# Mutating a nanobody against an insect thioredoxin domain-containing protein

The nanobody covered a patch of loops and neighboring helices on a thioredoxin domain-containing protein from Neoptera. This surface offered a tryptophan, exposed backbone, and a mixture of aliphatic and acidic side chains.

Target: MLRTGFRVVYRAVGTRGYTSAAPEKTVASSSFKVQDSKDFTDRVKNAKVPVIVDFFATWCNPCRLLTPRIEQVVAEKQGKILLAKVDIDENTDLALDYEVGSVPVLMVMKDGKVLEKIIGLQDTDKLRKFVSKHADS

Starting binder: QLQLVESGGGLVQAGGSLRLSCTASGSADLMGWFRQGPGKEREFVAYIRVSGGSTYYADSVKGRFTISRDNAKNTLYLQMNSLKSEDTAVYYCAAYKYRRDYVEFVWGKGTRVTVSS

Here is the predicted structure of the unmutated complex.
Amino acid sequence: MLRTGFRVVYRAVGTRGYTSAAPEKTVASSSFKVQDSKDFTDRVKNAKVPVIVDFFATWCNPCRLLTPRIEQVVAEKQGKILLAKVDIDENTDLALDYEVGSVPVLMVMKDGKVLEKIIGLQDTDKLRKFVSKHADS
Amino acid sequence: QLQLVESGGGLVQAGGSLRLSCTASGSADLMGWFRQGPGKEREFVAYIRVSGGSTYYADSVKGRFTISRDNAKNTLYLQMNSLKSEDTAVYYCAAYKYRRDYVEFVWGKGTRVTVSS
Repeated sequence: MLRTGFRVVYRAVGTRGYTSAAPEKTVASSSFKVQDSKDFTDRVKNAKVPVIVDFFATWCNPCRLLTPRIEQVVAEKQGKILLAKVDIDENTDLALDYEVGSVPVLMVMKDGKVLEKIIGLQDTDKLRKFVSKHADS
Repeated sequence: QLQLVESGGGLVQAGGSLRLSCTASGSADLMGWFRQGPGKEREFVAYIRVSGGSTYYADSVKGRFTISRDNAKNTLYLQMNSLKSEDTAVYYCAAYKYRRDYVEFVWGKGTRVTVSS
């Protein structure tokens, strides 16, 4: 429960990613935190490349381990696939709309449709296979 | 799948009290309350760990709200005292079940609390 802070604090931090001191390279990075349902529509459903959606929560220990792994793997694809991170406590409507009942969940979305999903913590090698399947197709 | 049923919402005058209940159909490891006020984003209110009973509160409700559980009835409570108009919201019960590599969760459909001034 150390991460049960206030939504206002989480929104401010989430808007600029996970670190406050990161250079503007993170703006051009392959990953971003979804702010709300409109942001999800604009940056995920309407994206020109496939997007992996990482549903997570701040109190979820497996999520804390998965997110940096999937961030690394997606960055290796140099923009051929993107990562959208969705905090389920900040975006309950998205979690309900996509029938997310556990965290973490990775969903691959393309042209507004869910192509595949995986549930739970995965090692980096499995994540590379998962991402390459959709980034290189 | 775990199901949650909230009750106890209603209209109450500022300064009053109200107790919300949430009955779960199965076991959980963590339970809590969230709320969403008119035109506002959903916010955390309180959590309780089922094992050990540790509690955590949002700063906005500390000292006024108390989260508790009746293990025999599998029921979560939120005692809300010294209510303010800012506490007007739909209150959602949440339950979480830890697995090795993921956490399962469910939210209830909510119960409305209206605090009149």

None of these binders was made or assayed; all structures and binding effects are predictions. Numbering is sequential along each chain and follows no antibody scheme. Each mutant was built on the best design so far, called the baseline, and compared with it.

## Y to W at position 56 and R to Y at position 99

Neither Y56 nor R99 of the starting binder touched the target consistently. When both were mutated, predicted binding went up sharply, and this mutant became the baseline.

Binder W56 and Y98 now lay against target W59, while Y99 found no lasting partner. Contacts from binder Y102 to target S102 and binder W107 to target A95 disappeared. Better enclosure of W59 may explain the gain, but neither mutation can be credited alone.

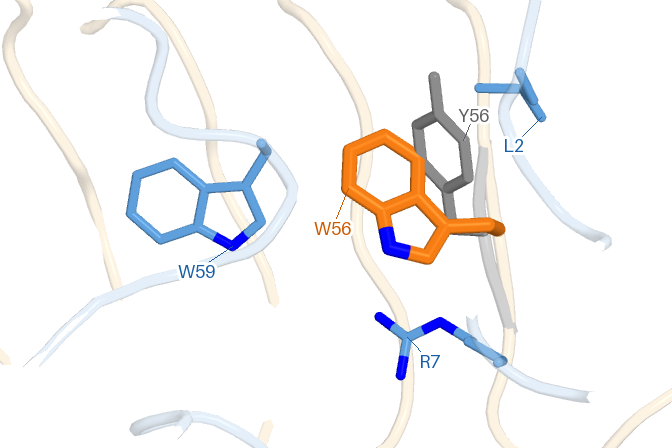
Y to W at position 56 near target L2, R7 and W59, with the old binder laid onto the new pose (old side chain gray, new orange, target blue). Dashes in these pictures mark polar contacts in a single prediction; the text counts only contacts that most of the models share.

## K to P at position 97

Binder K97 had no stable contact with the target. According to the structural model, proline here greatly decreased binding, and the mutation was dropped.

P97 made no contact either. Binder Y98 traded its packing against target W59 for a hydrogen bond to that residue's backbone, and binder W107 left target L96. Proline restricts the backbone, so it probably reshaped the loop carrying these residues.

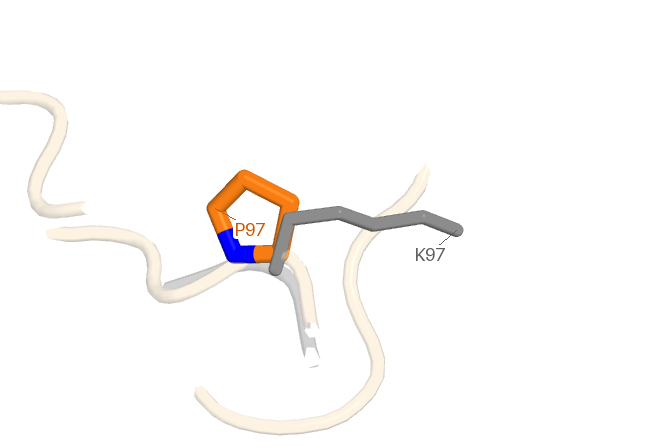
K to P at position 97, with no target residue close enough to draw.

## Y to G at position 47

Binder Y47 rested against target W59 and D89 and hydrogen-bonded to both. With glycine there, the modelled complex seemed much more loosely bound, so tyrosine stayed.

G47 kept none of these contacts, and the binder shifted. Its L30 and W56 left target W59, while its L30 and Y96 met target F6. Removing the side chain likely removed an anchor for the whole pose.

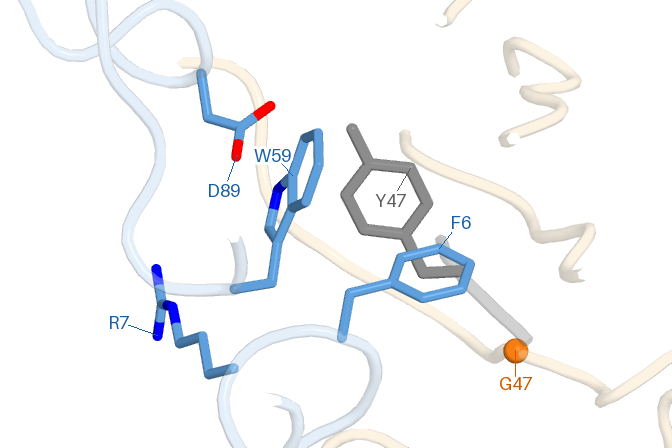
Y to G at position 47, with target F6, R7, W59 and D89.

## Y to F at position 98

Binder Y98 leaned on target W59. For the mutant carrying phenylalanine, predicted association was favored over the baseline, and F98 was carried forward.

The new ring still met W59, so the contacts do not explain the gain. Possibly a less polar ring suited the tryptophan's surroundings better.

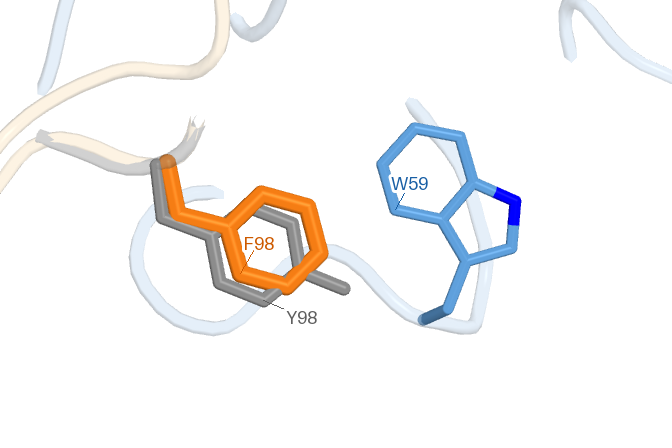
Y to F at position 98, beside target W59.

## Y to R at position 47

Binder Y47 supplied both packing and hydrogen bonds to target W59 and D89. Arginine was predicted to be a major setback and was not kept.

R47 lay against W59 and formed a salt bridge with D89, but the hydrogen bond to W59 was gone, and binder W56 lost touch with that tryptophan. Complementary charge apparently could not replace the fit of tyrosine.

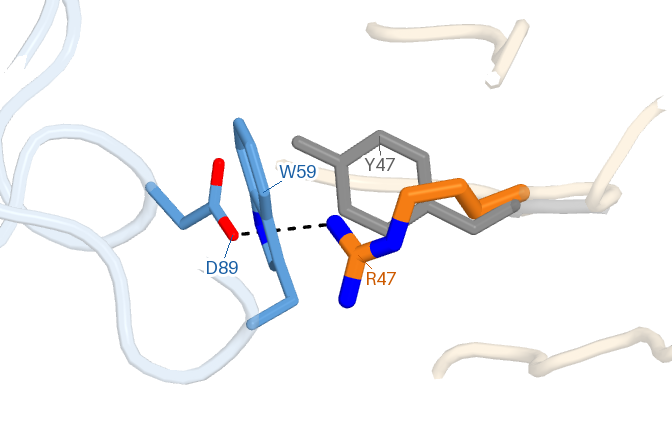
Y to R at position 47, with target W59 and D89.

## W to Y at position 56 and F to T at position 105

Binder W56 touched target W59. Binder F105 lay against target I88 and V100 through V103, with a backbone hydrogen bond to G101. For the double mutant, computed binding was far lower, and the baseline stood.

The pose moved, and Y56 made no steady contact. T105 hydrogen-bonded to the backbone of target V100 and G101 and touched S102, but lost the broader packing. New hydrogen bonds from binder Q36 to target D93 and binder E41 to target S37 evidently did not compensate. Lost nonpolar contact at either position could be responsible.

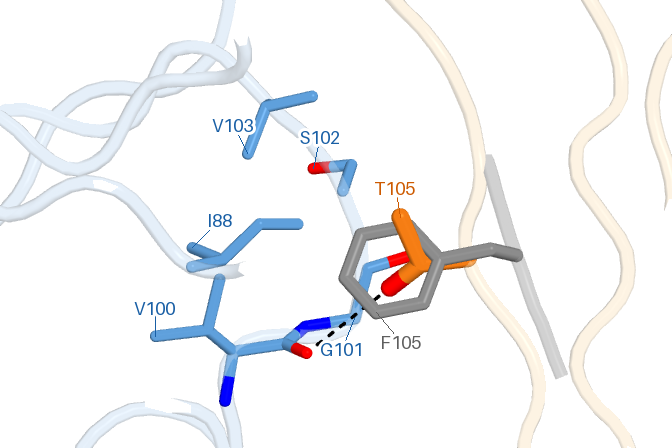
F to T at position 105, with target I88 and V100 through V103.

## D to E at position 101

Binder D101 sat against target L121, their backbones joined by a hydrogen bond. When glutamate replaced it, predicted binding stayed about level, and D101 was retained.

E101 preserved both interactions. A bond between backbones plausibly depends little on a slightly longer side chain.

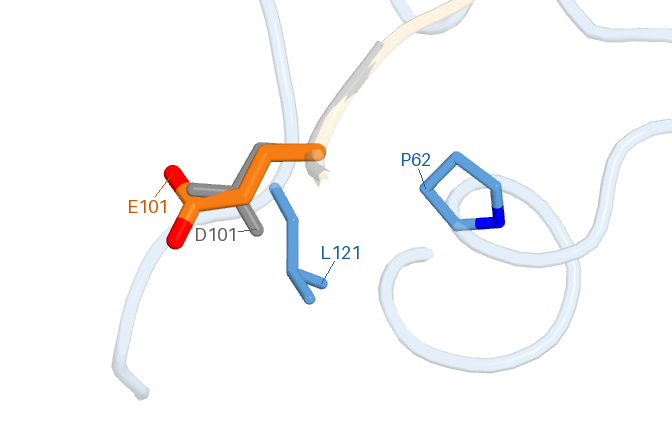
D to E at position 101, near target P62 and L121.

## W to I at position 56

Binder W56 packed against target W59. In the structural model, isoleucine decreased binding, so tryptophan remained.

I56 had no consistent partner, and the binder changed pose. Hydrophobicity alone seemed insufficient here; the reach of the large indole ring probably mattered.

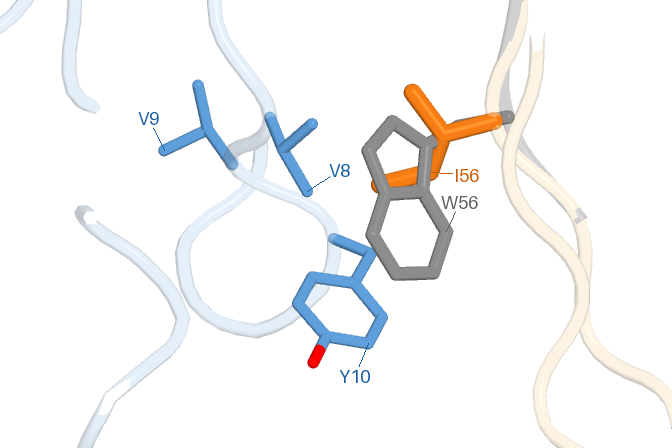
W to I at position 56 near target V8, V9 and Y10, with the old binder laid onto the new pose.

## E to R at position 104

Binder E104 only grazed target G101 and S102. With arginine, the modelled complex seemed about as tightly bound, and the baseline was unchanged.

R104 brushed the same residues. Even reversing the charge mattered little, presumably because this side chain was peripheral to the interface.

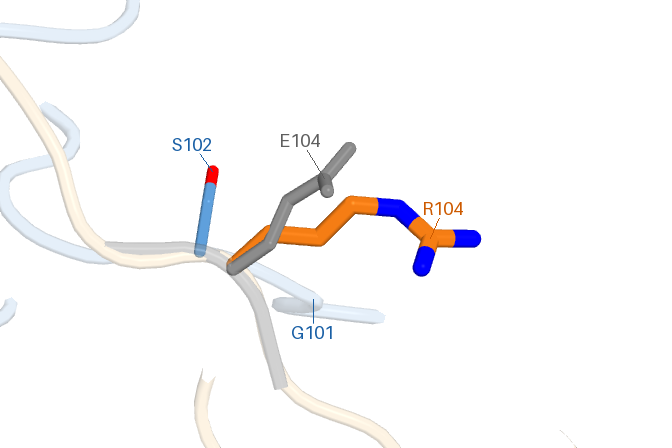
E to R at position 104, beside target G101 and S102.

## F to I at position 105

Binder F105 spanned target I88 and V100 through V103 and paired its backbone with G101. For the binder carrying isoleucine, computed association was favored over the baseline, and this mutant took its place.

I105 kept the backbone bond but packed only against G101 and S102. These reduced contacts do not account for the improvement. Isoleucine's branched side chain favors an extended backbone, which may have supported the pairing while keeping the site nonpolar.

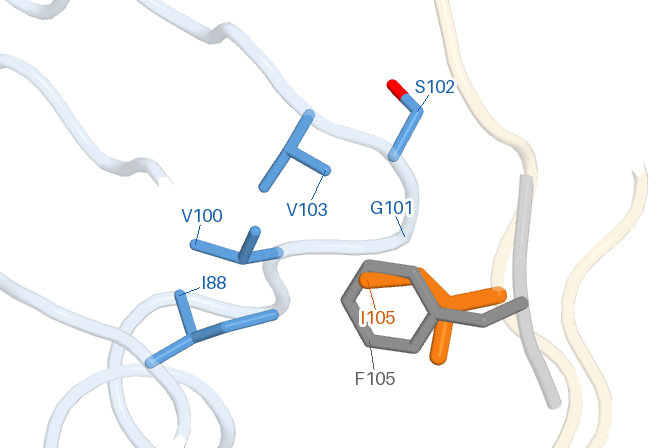
F to I at position 105, with target I88 and V100 through V103.

## Y to E at position 96

Binder Y96 was among the rings touching target W59. Glutamate was likely a severe setback, according to the prediction, and was discarded.

E96 still touched W59, but in a shifted pose it also met target F6 and hydrogen-bonded to target Y10. Binder L30, F34 and E41 lost their respective contacts with target W59, T92 and S37. A negative charge may have been unwelcome beside a tryptophan on a partly acidic surface.

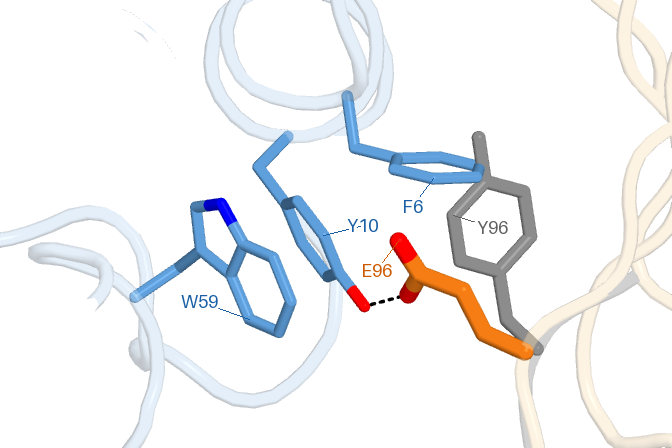
Y to E at position 96 near target F6, Y10 and W59, with the old binder laid onto the new pose.

## Y to K at position 47

Binder Y47 bridged target W59 and D89 through packing and hydrogen bonds. For lysine, predicted binding was much lower, and the baseline held.

Like arginine, K47 touched W59 and formed a salt bridge with D89, while binder W56 came away from W59. The repeated pattern suggested that a flexible cation could not organize this site as tyrosine did.

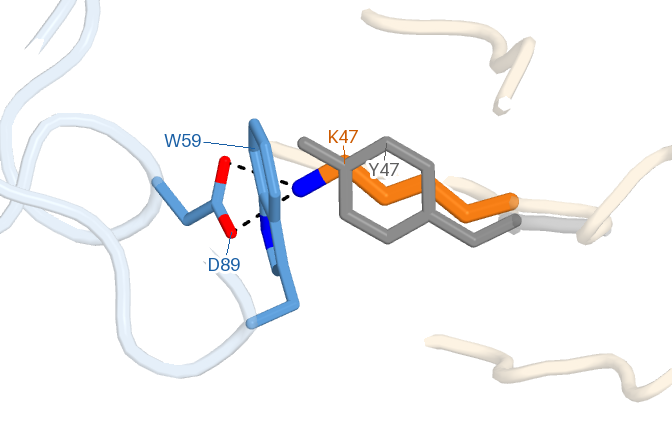
Y to K at position 47, with target W59 and D89.

## Y to H at position 47

The baseline still had Y47 packed and hydrogen-bonded against target W59 and D89. When histidine took its place, predicted binding went down, and the mutation was rejected.

H47 kept the packing against W59 but lost the hydrogen bonds and the D89 contact. Binder E41 stopped packing against target D93, while binder V103 reached target C60. Retaining a ring may explain why the penalty was milder than for glycine, arginine or lysine.

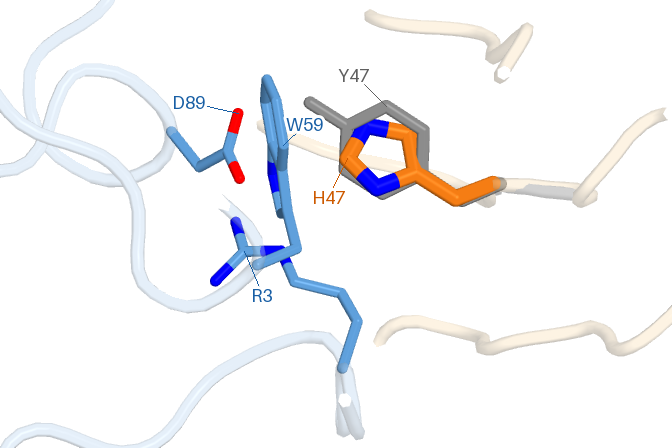
Y to H at position 47, with target R3, W59 and D89.

## G to S at position 52

Binder G52 had no regular partner on the target. According to the model, serine left binding essentially unaffected, and glycine was kept.

S52 also stayed clear of the target, so its small side chain probably had little to gain or disturb.

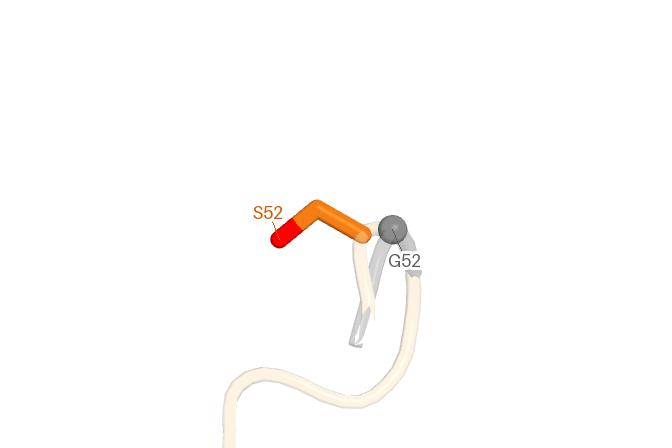
G to S at position 52, with no target residue near enough to show.

## Y to R at position 96

Binder Y96 rested on target W59. With arginine, the predicted complex seemed about as tightly bound, so the baseline was not replaced.

R96 maintained that packing. Binder W56 lost target W59, while binder V103 gained target C60 and binder I105 gained target I88, changes that may have offset each other. Unlike glutamate, arginine offers a flat, positive group that can suit an aromatic neighbor.

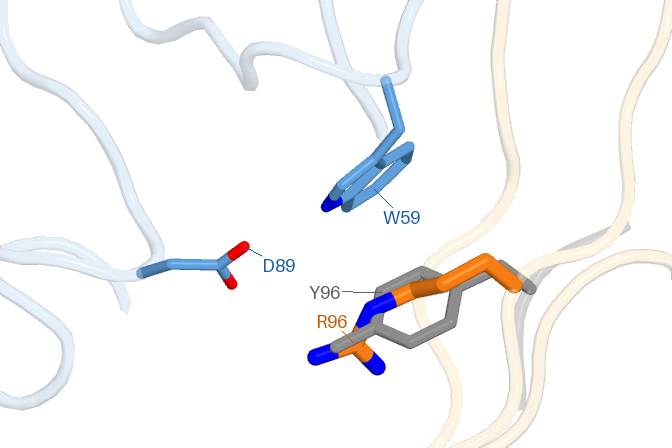
Y to R at position 96, near target W59 and D89.

## Y to K at position 47 and V to I at position 103

Binder Y47 engaged target W59 and D89, while binder V103 touched W59 and shared a backbone hydrogen bond with the target's own V103. For the double mutant, predicted association was strongly disfavored relative to the baseline, and neither mutation was kept.

K47 again touched W59 and paired with D89 as binder W56 lost its contact. I103 preserved valine's interactions and added target C60. Lysine alone had already been very costly, so it likely explained the loss, leaving isoleucine's effect unresolved.

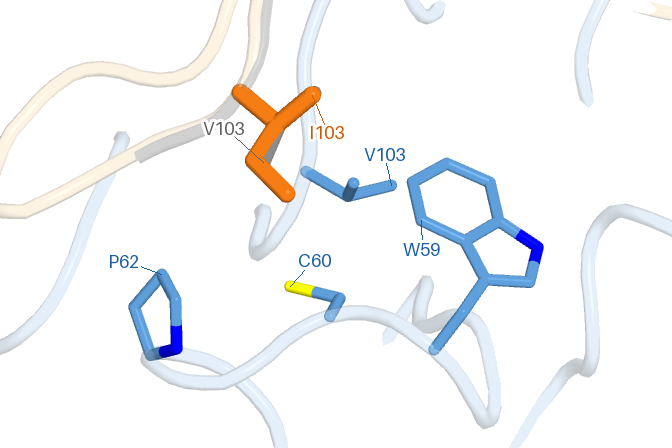
V to I at binder position 103, with target W59, C60, P62 and V103.

## V to D at position 103

Binder V103 combined nonpolar contact with target W59 and backbone pairing with target V103. The prediction marked aspartate as a likely large setback, and valine stayed.

D103 kept both interactions and also touched target P62, so lost contacts were not the explanation. More likely, placing a carboxylate among nonpolar groups carried a cost in shedding water.

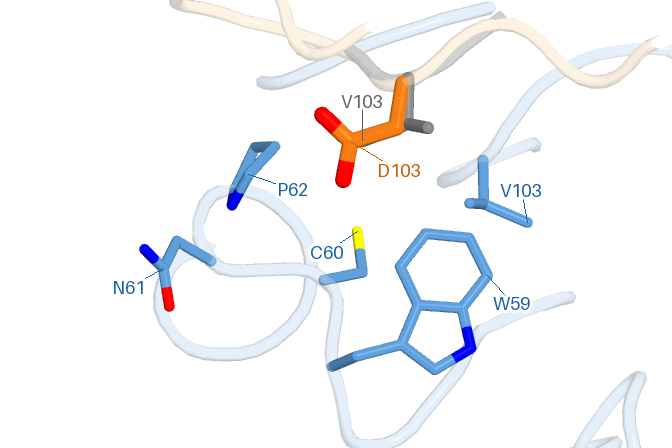
V to D at binder position 103, with target W59 through P62 and V103.

## L to F at position 30

Binder L30 bordered target W59. For phenylalanine, computed binding was far lower, and leucine was retained.

F30 still touched W59, but binder W56 no longer did. The bulkier ring may have crowded the side chains sharing that tryptophan.

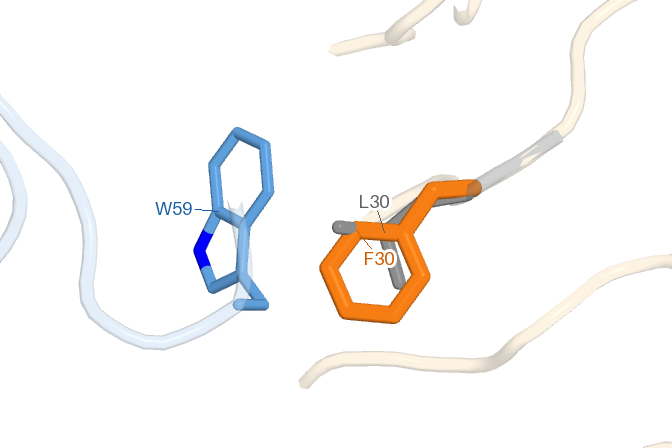
L to F at position 30, beside target W59.

## The final design and what the target favors

The best design carried Y to W at position 56, Y to F at position 98, R to Y at position 99 and F to I at position 105. Its predicted binding was far better than the starting binder's, and its interface was modelled with confidence.

Final binder: QLQLVESGGGLVQAGGSLRLSCTASGSADLMGWFRQGPGKEREFVAYIRVSGGSTWYADSVKGRFTISRDNAKNTLYLQMNSLKSEDTAVYYCAAYKFYRDYVEIVWGKGTRVTVSS

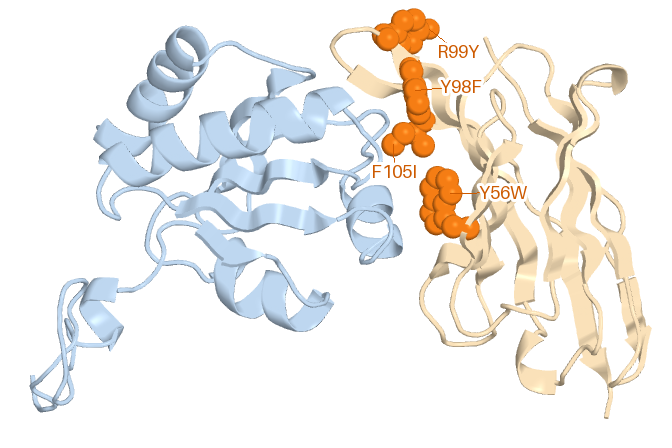
The final complex, with the target pale blue, the binder pale orange and side chains that differ from the start as orange spheres.

The predictions favored a binder that surrounded target W59 with L30, Y47, W56, Y96, F98 and V103. Position 47 called for tyrosine, which packed against and hydrogen-bonded to both target W59 and D89. Position 56 did best with tryptophan, 98 with phenylalanine and 30 with leucine, while 96 accepted tyrosine or arginine.

Backbone hydrogen bonds tied binder positions 101, 103 and 105 to target L121, V103 and G101, respectively. Branched nonpolar side chains were favored at 103 and 105, whereas 101 accepted either acidic residue. Binder F34, R42 and W107 covered the target helix around T92 and L96 but were never varied.

The predictions argued against acidic residues at binder positions 96 and 103, proline at 97, a bulky ring at 30, and trading the tyrosine at 47 for a smaller residue or a salt bridge.